The surface this antibody Fv covers on the bleomycin resistance protein from Bacteroidota takes in a proline-rich loop, the helix leading into it, and neighboring patches of helix, loop and strand.

Target sequence: MLTDIHPKLPMRDKAATKAYYVDQLGFSLFGSADYAGYLMVGLDQIQIHFFEYADLDPLENYGQVYIRTNAIDELYQSFLDRNIPIHPNAPLETKPWGQREFSVLDPDSNLLTFGQGS

Starting design: VH: EVQLVESGGGVVQPGGSLRLSCAASGFTFSDYNMHWVRQAPGKGLEWVSVIYKDPSVKYYADSVKGRFSISRDDSKNSLYLQMNSLRTEDTALYYCAKLFLYKSPHTGRWFFFIDVWGQGTTVTVSS VL: QSVLTQPPSASGTPGQRVTISCSGSSSNVWILFVNWYQQLPGTAPKLLIYSNNKRPSGVPDRFSGSKSGTSASLAISGLQSEDEADYYCAAWDTNGAEVFGGGTKLTVL

Computed backbone of the complex, before any changes:
């Protein structure tokens, strides 16, 4: 019945968001058409969409996603090796029940948390 | 009271090496990310490097990548900067600095600032 | 390289209001918030304003900060001779560095 979910996050500047997700994080663009005020990116099995909101105050942005991975230690090391800034308060941590997580912030203060269950 | 005291500065020829130290007191050192910031004579501030409380996480300014190495020893409350292949443009006063974490009451999101600085230690690279 | 531009100097007389600007580049729209540091002659920098407009404990309320888009401003009202210092704006970039403006030397006439 339902097949997929794709989060939609705000962005102030499409070029800056594209540079972060495509050039830094390694996502790919979806589609060949340039949609005004909109951006779609994908990596592996996931997609994230962005709508333009030029007046966004990043200190008031609630945008966040939780991204599950089956290789969190390799992903974390890859981010470190590529000089991708880890959130200063969210380095990779193992929770008491085995959940491992870390977070990053994008240019608009959207929070991306990556996690792996035991 | 929070205190940061830098040492290990000096005069060195181009291509030489120095190791800077920063002794911390007045806070739980292992809970905080630590920074090096430098200031060339008569110039502005330039961020150099950060090491996280998780010390496997380190970042460097492009001008020092591959030449400088940041490290910490939490048992000694100490931050270090190993500077190799020094150049004349590395001449500066080097500050040790501590990160402050702020949680926004409106969004619950964390933000971060450098709040405490040491007095600095002078590095001069000249022949 | 630097995305934060400040005037190299500013001046005022005691009791006046002075404003120091800090302008960001739109090519790197990653400035989440702006901090301000005061550096008195011969001393280390001191945090003056964080998160655009918040004052740490012990900073007088005659110092205020504001931000609009990629531009920020530090205002000093009731200017005093001890306010003569260098002032730096700063922001975090997407490479994990804190980026400093070039600094503004404030002279109290």
């Amino acid at each position: 019945m339902l097949t997929d979910i794709h989060p939609k996050l705000p962005m102030r500047d499409k070029a800056a968001t594209k540079a972060y997700y495509v050039d830094q994080l390694g996502f790919s663009l979806f589609g060949s058409a340039d949609y005004a005020g909109y951006l779609m990116v994908g990596l592996d099995q996931i997609q994230i969409h962005f709508f333009e909101y030029a007046d966004l105050d990043p200190l008031e942005n609630y945008g966040q996603v939780y991204i599950r991975t089956n290789a969190i230690d390799e992903l974390y090391q890859s981010f470190l090796d590529r000089n991708i800034p880890i959130h200063p308060n969210a380095p990779l941590e193992t929770k008491p029940w085995g959940q491992r997580e870390f977070s990053v912030l994008d240019p608009d203060s959207n929070l991306l948390t990556f996690g792996q269950g035991s | 009271e929070v205190q940061l005291v830098e040492s290990g500065g000096g005069v060195v020829q181009p291509g030489g090496s120095l190791r800077l130290s920063c002794a911390a007191s007045g806070f739980t050192f292992s809970d905080y990310n630590m920074h090096w910031v430098r200031q060339a004579p008569g110039k502005g501030l330039e961020w150099v490097s950060v090491i996280y409380k998780d010390p496997s996480v380190k970042y460097y300014a492009d001008s020092v990548k591959g030449r400088f190495s940041i490290s910490r020893d939490d048992s000694k409350n100490s931050l270090y900067l190993q500077m190799n292949s020094l150049r004349t443009e590395d001449t500066a006063l080097y500050y040790c600095a501590k990160l402050f974490l702020y949680k926004s009451p409106h969004t619950g999101r964390w933000f971060f600032f450098i709040d405490v600085w040491g007095q600095g230690t002078t590095v001069t690279v000249s022949s | 390289q630097s995305v934060l531009t400040q005037p190299p100097s500013a001046s005022g007389t005691p009791g006046q209001r002075v404003t120091i600007s800090c302008s960001g580049s739109s090519s790197n729209v990653w400035i989440l918030f702006v901090n301000w540091y005061q550096q008195l002659p011969g001393t280390a920098p001191k945090l003056l304003i964080y998160s655009n407009n918040k004052r740490p404990s012990g900073v007088p309320d005659r110092f205020s900060g504001s931000k609009s888009g990629t531009s920020a401003s530090l205002a000093i009202s009731g200017l005093q001779s001890e306010d003569e210092a260098d002032y730096y704006c700063a922001a975090w970039d997407t490479n994990g560095a804190e980026v400093f403006g070039g600094g503004t030397k404030l002279t109290v006439l």

Nothing here is measured in a lab: the structures are computed, and each outcome is a model's judgment of the interface. Binder residues are marked VH or VL, and unmarked ones belong to the target. Numbering runs sequentially along each chain, without an antibody scheme. Each trial mutates the parent sequence, the best design so far, and is compared with it.

In which direction does VH S56R/L99E push binding? VH S56, in CDR-H2, grazes Y76 and L80, while VH L99, in CDR-H3, has no consistent contact.

Prediction: Upward, and both mutations carry forward. The arginine rests against Y76, and the glutamate just reaches P88. A longer side chain may cover the tyrosine ring better, though this trial cannot divide the credit.

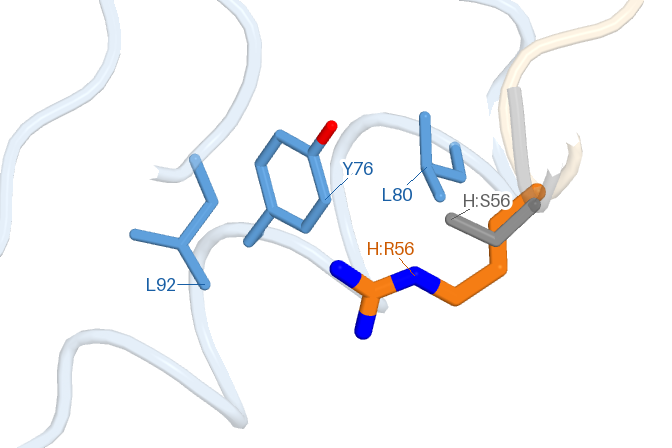
VH S56R beside Y76, L80 and L92, with the old side chain gray, the new one orange and target residues blue. Dashes in these pictures mark polar contacts in a single prediction; the text follows the consensus of the predictions, so the two can differ.

Does VH V57L/E99M/W110E compromise recognition of the target? VH V57 sits against L80 and I86, VH E99 brushes P88, and VH W110 lies on H87 and N89.

Prediction: Yes, severely. The model finds no reliable placement for the binder. Trading a broad aromatic ring for a charge is a plausible cause, but the other mutations may contribute.

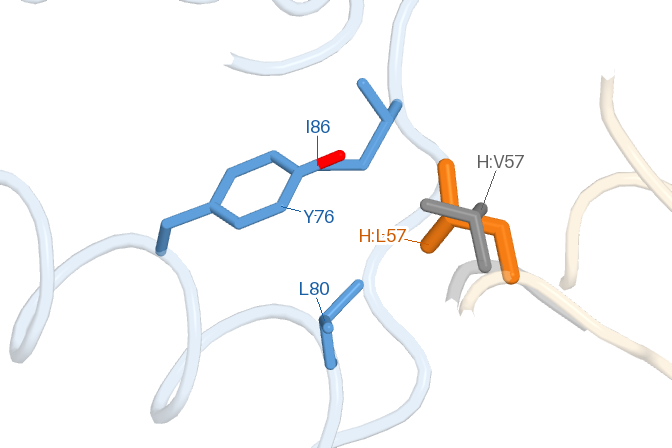
VH V57L with Y76, L80 and I86.

Is the binder weaker with VH Y59V/VL L32M? VH Y59, in CDR-H2, touches N83 and P85 and hydrogen-bonds to the backbone of I84 and I86. VL L32, in CDR-L1, meets S109.

Prediction: Yes, much weaker, with no dependable arrangement of the complex. Valine lacks tyrosine's reach and hydroxyl, which may explain the loss, though the methionine cannot be ruled out.

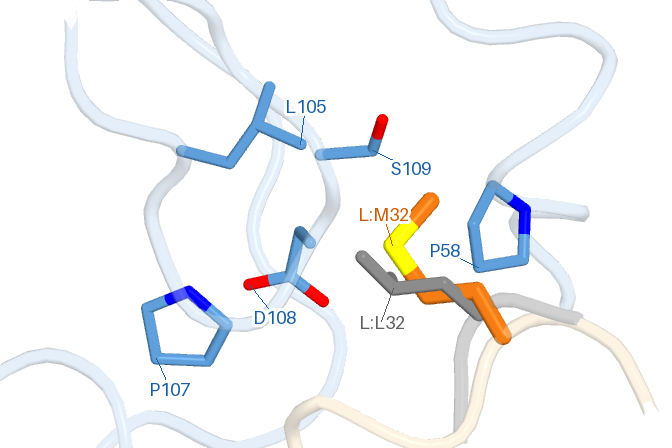
VL L32M near P58, P107 and S109.

Does reverting with VH R56S raise binding? The arginine currently leans on Y76.

Prediction: It doesn't; it lowers it. Serine only skims L80, and VH N33 loses its hydrogen bond to the P88 backbone. With VH E99 unchanged, this isolates a benefit from the arginine, probably through its reach to Y76.

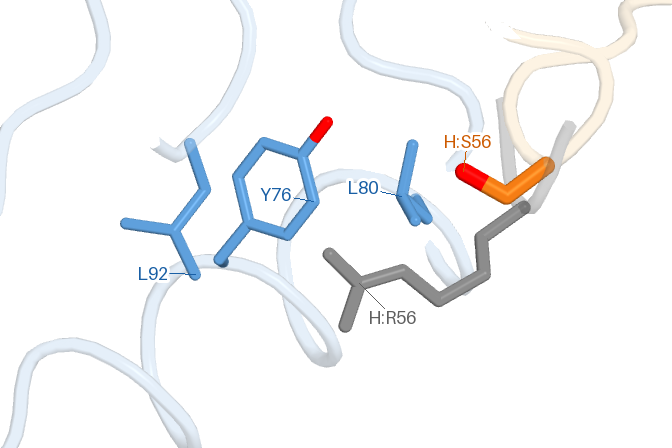
VH R56S with Y76, L80 and L92.

Is the VH D54V version a better binder than the parent sequence? This CDR-H2 aspartate hydrogen-bonds to Y76 and contacts P91.

Prediction: No, it is far poorer, and its position on the target is uncertain. Valine's side chain cannot accept a hydrogen bond, so Y76 presumably loses a partner.

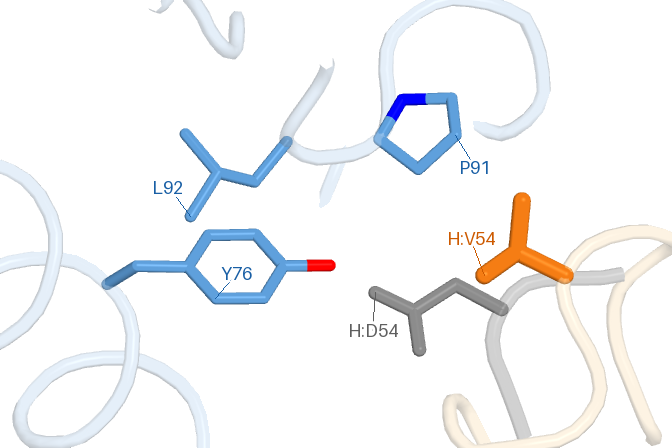
VH D54V beside Y76, P91 and L92.

Which way does VL G96F move binding? This CDR-L3 glycine makes only glancing contact with P85.

Prediction: Upward, and it joins the parent sequence. The phenylalanine spreads across P85, I86, H87, P88 and L105, while VH F112 gains contact with H87. The ring seems to fill space that glycine leaves empty.

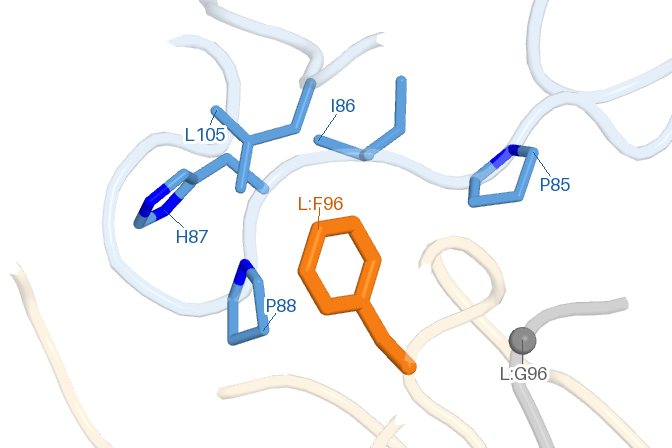
VL G96F with P85 through P88 and L105, the old binder overlaid on the new pose.

Does VH Y59G impair recognition? The tyrosine still touches N83 and P85 and bonds to the I84 and I86 backbone.

Prediction: Yes, badly. Glycine holds no lasting contact. CDR-H3 also adjusts: VH H106 gains E60 and Y62, and VH W110 and VH F112 stop packing against H87, although the tryptophan's backbone now bonds to it. These gains apparently cannot replace the tyrosine.

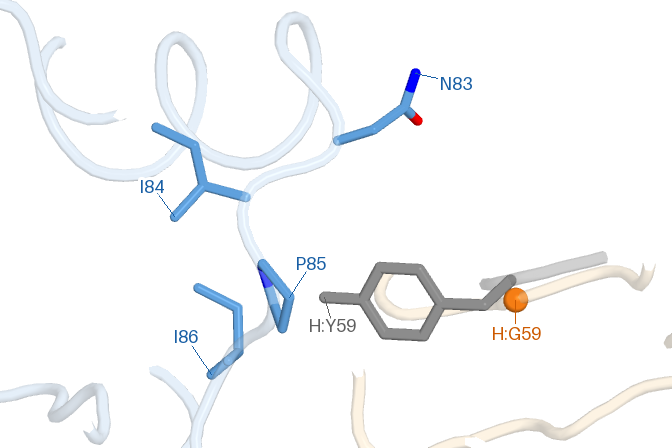
VH Y59G alongside N83 through I86.

Would VH K53Y/VH F112W/VL T94I weaken the binder? VH K53 contacts P91, VH F112 covers H87 and P88, and VL T94 meets P107.

Prediction: It is stronger, in fact, and all three mutations are kept. The tyrosine retains P91 and adds a hydrogen bond to E93, the tryptophan extends to L105, and the isoleucine adds Y20. Each keeps its old contacts and reaches further, so any could contribute.

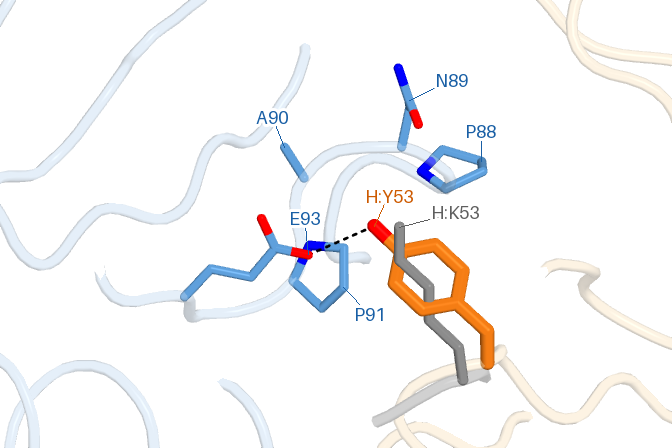
VH K53Y near P88, P91 and E93.

Does going back with VL I94T increase binding? The CDR-L3 isoleucine nestles against Y20 and P107.

Prediction: It doesn't; binding is about flat, and the parent sequence keeps isoleucine. Threonine makes no persistent contact here, suggesting that the previous gain comes mainly from one or both VH mutations.

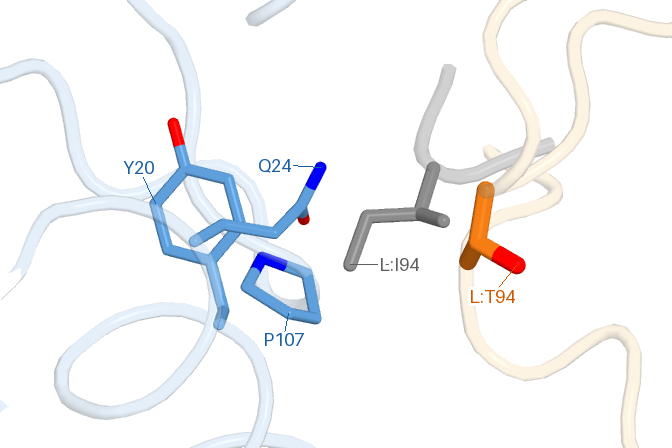
VL I94T with Y20, Q24 and P107.

Does VH H106G/W112F make a better binder than the parent sequence? In CDR-H3, the histidine hydrogen-bonds to E60 and the tryptophan spans H87, P88 and L105.

Prediction: No, a poorer one. The glycine's backbone bonds to Y62, but the phenylalanine keeps only P88. VH Y59 also loses N83, and VL I94 loses Y20. Either the smaller ring or the missing E60 bond could be responsible.

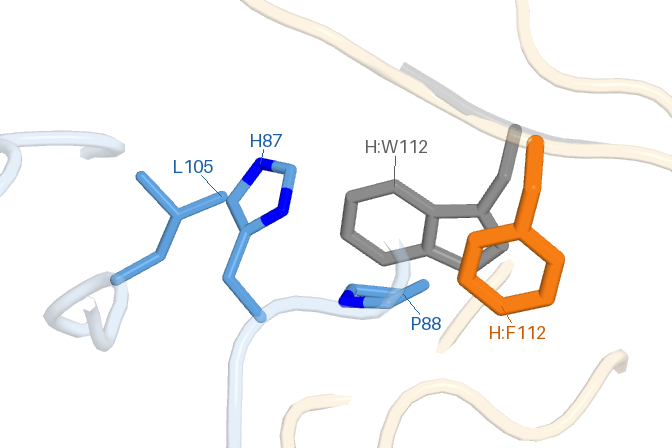
VH W112F beside H87, P88 and L105.

Where does VH D54Y/VH R109Q/VL F96G send binding? VH D54 bonds to Y76 and touches P91, and VH R109 bonds to the backbone of N61 and S109. VL F96 no longer has a stable contact in the current parent sequence.

Prediction: Sharply downward. No trustworthy pose emerges, so contacts cannot show which mutation is responsible.

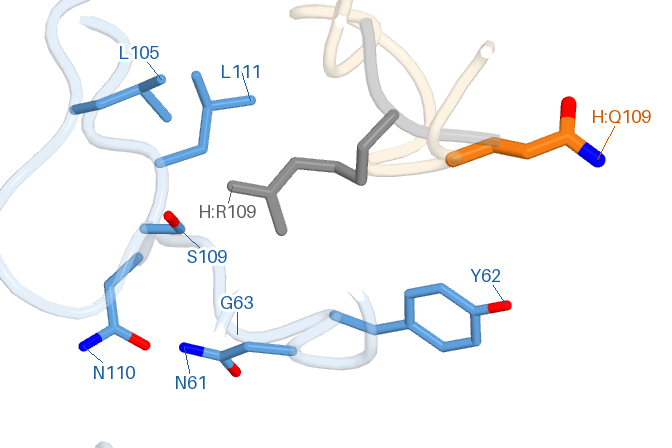
VH R109Q among N61, Y62, S109 and N110.

Does VH D54Y alone compromise recognition? Again, the aspartate's partners are Y76 and P91.

Prediction: Yes, heavily, and the model cannot place the binder with confidence. Since compact valine and bulky tyrosine both fare badly, the position probably needs a short, polar hydrogen-bond acceptor.

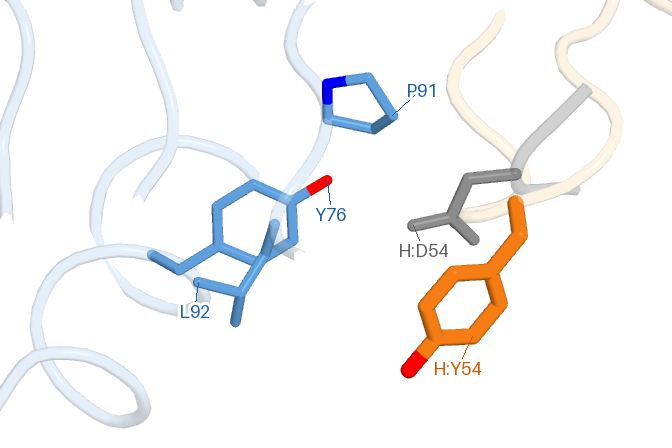
VH D54Y with Y76, P91 and L92.

Is VH D54Y/R109Q a weaker binder? It replaces the partners of Y76 and of the N61 and S109 backbone, leaving VL F96 in place.

Prediction: Yes, far weaker, again without a convincing pose. VH D54Y causes a large drop by itself, so the effect of VH R109Q remains unknown.

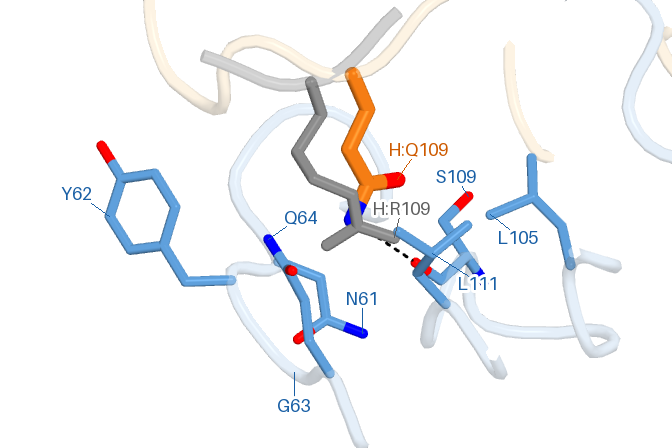
VH R109Q near N61, Q64 and S109.

Does VH Y53V/Y59L/F111M raise binding? VH Y53 touches P91 and bonds to E93, VH Y59 holds N83 through I86, and VH F111 rests on L59.

Prediction: It doesn't; it lowers it greatly. Methionine preserves the L59 contact, but valine scarcely reaches P91 and leucine finds no regular partner. The lost tyrosines are the likelier causes.

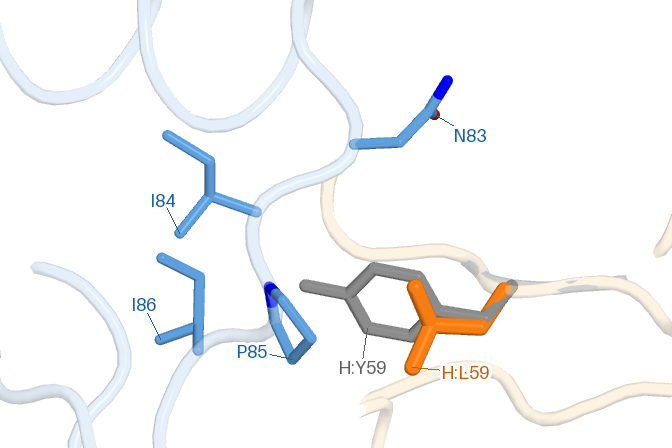
VH Y59L alongside N83 through I86.

Does VH Y53Q/Y59W/S104T outperform the parent sequence? VH Y53 engages P91 and E93, VH Y59 engages N83 through I86, and VH S104 has no consistent contact.

Prediction: No, it is a much poorer binder. Glutamine only brushes P91, and threonine remains unengaged. Tryptophan lies against N83, I84 and P85 without the backbone hydrogen bonds, hinting that packing is not enough, although the other mutations cloud that reading.

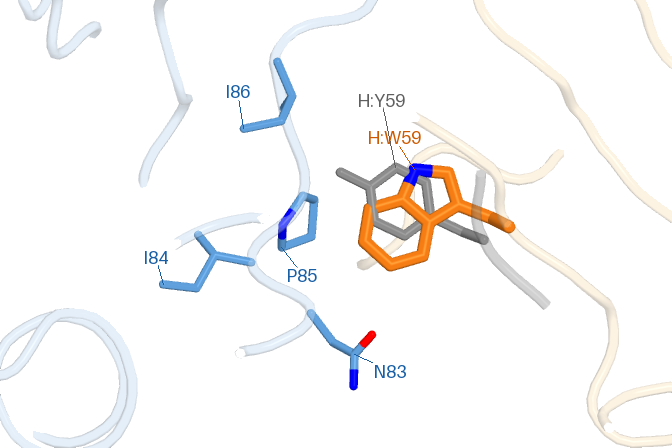
VH Y59W with N83, I84, P85 and I86.

In which direction does VH Y59H push binding? Only the tyrosine along N83 through I86 changes, to a smaller polar ring.

Prediction: Steeply downward. Histidine merely grazes P85 and I86, and VH V57 loses L80, while VL W30 gains L105 and D106 and VL N95 gains P85. Histidine can form hydrogen bonds, but is probably too short to reach this backbone.

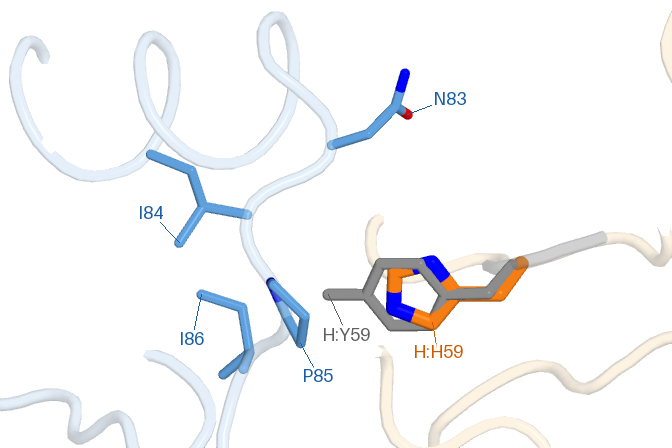
VH Y59H beside N83 through I86.

Does VL S26Y hurt recognition? This CDR-L1 serine has no sustained contact with the target.

Prediction: Yes, recognition suffers. The tyrosine lightly touches R12, and VH Y59 loses N83. These small changes do not clearly explain the drop.

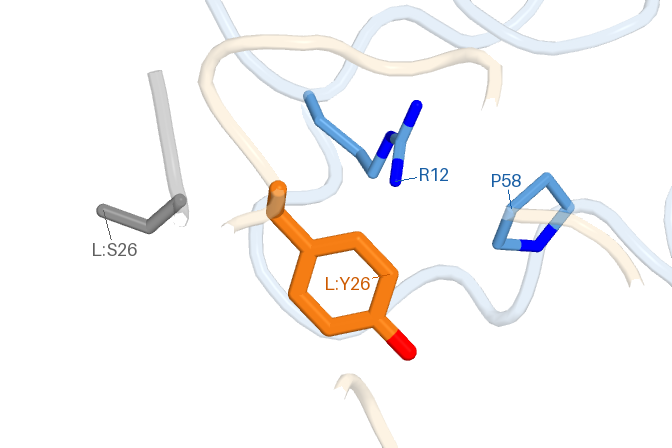
VL S26Y with R12 and P58, the old binder overlaid on the new pose.

The best design overall carries VH K53Y/S56R/L99E/F112W and VL T94I/G96F. It is predicted to bind far better than the starting design, with moderate confidence in the modelled interface.

Final design: VH: EVQLVESGGGVVQPGGSLRLSCAASGFTFSDYNMHWVRQAPGKGLEWVSVIYYDPRVKYYADSVKGRFSISRDDSKNSLYLQMNSLRTEDTALYYCAKEFLYKSPHTGRWFWFIDVWGQGTTVTVSS VL: QSVLTQPPSASGTPGQRVTISCSGSSSNVWILFVNWYQQLPGTAPKLLIYSNNKRPSGVPDRFSGSKSGTSASLAISGLQSEDEADYYCAAWDINFAEVFGGGTKLTVL

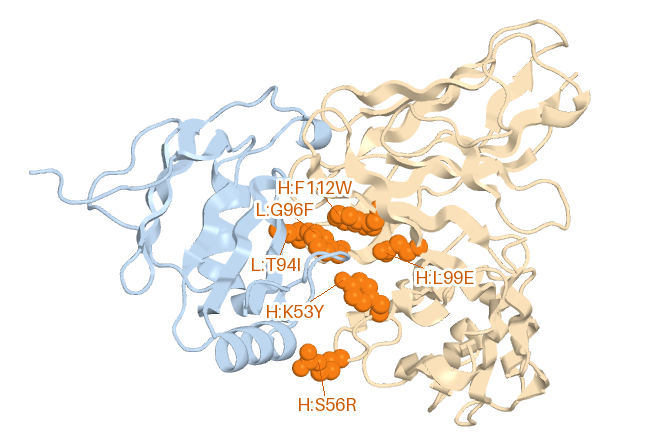
The final complex, with the target pale blue, the binder pale orange and side chains that differ from the start as orange spheres.

What does this target want from a binder? Above all, the predictions favor precise hydrogen bonds from CDR-H2: a tyrosine at VH 59 that covers P85 while reaching the I84 and I86 backbone, and a short acceptor, aspartate, at VH 54 facing Y76. Every trial replacing either fares far worse.

Around them, the predictions favor larger side chains. Arginine at VH 56 and phenylalanine at VL 96 each help in single comparisons, although neither is a firm contact in the final model. Aromatic residues along H87 to E93, namely VH Y53, VH W110 and VH W112, also look useful, but are tested only in combinations. VL 94 accepts threonine or isoleucine about equally. The predictions argue against shrinking those aromatics, adding a bulky ring at peripheral VL 26, or assuming that another ring can stand in for VH Y59.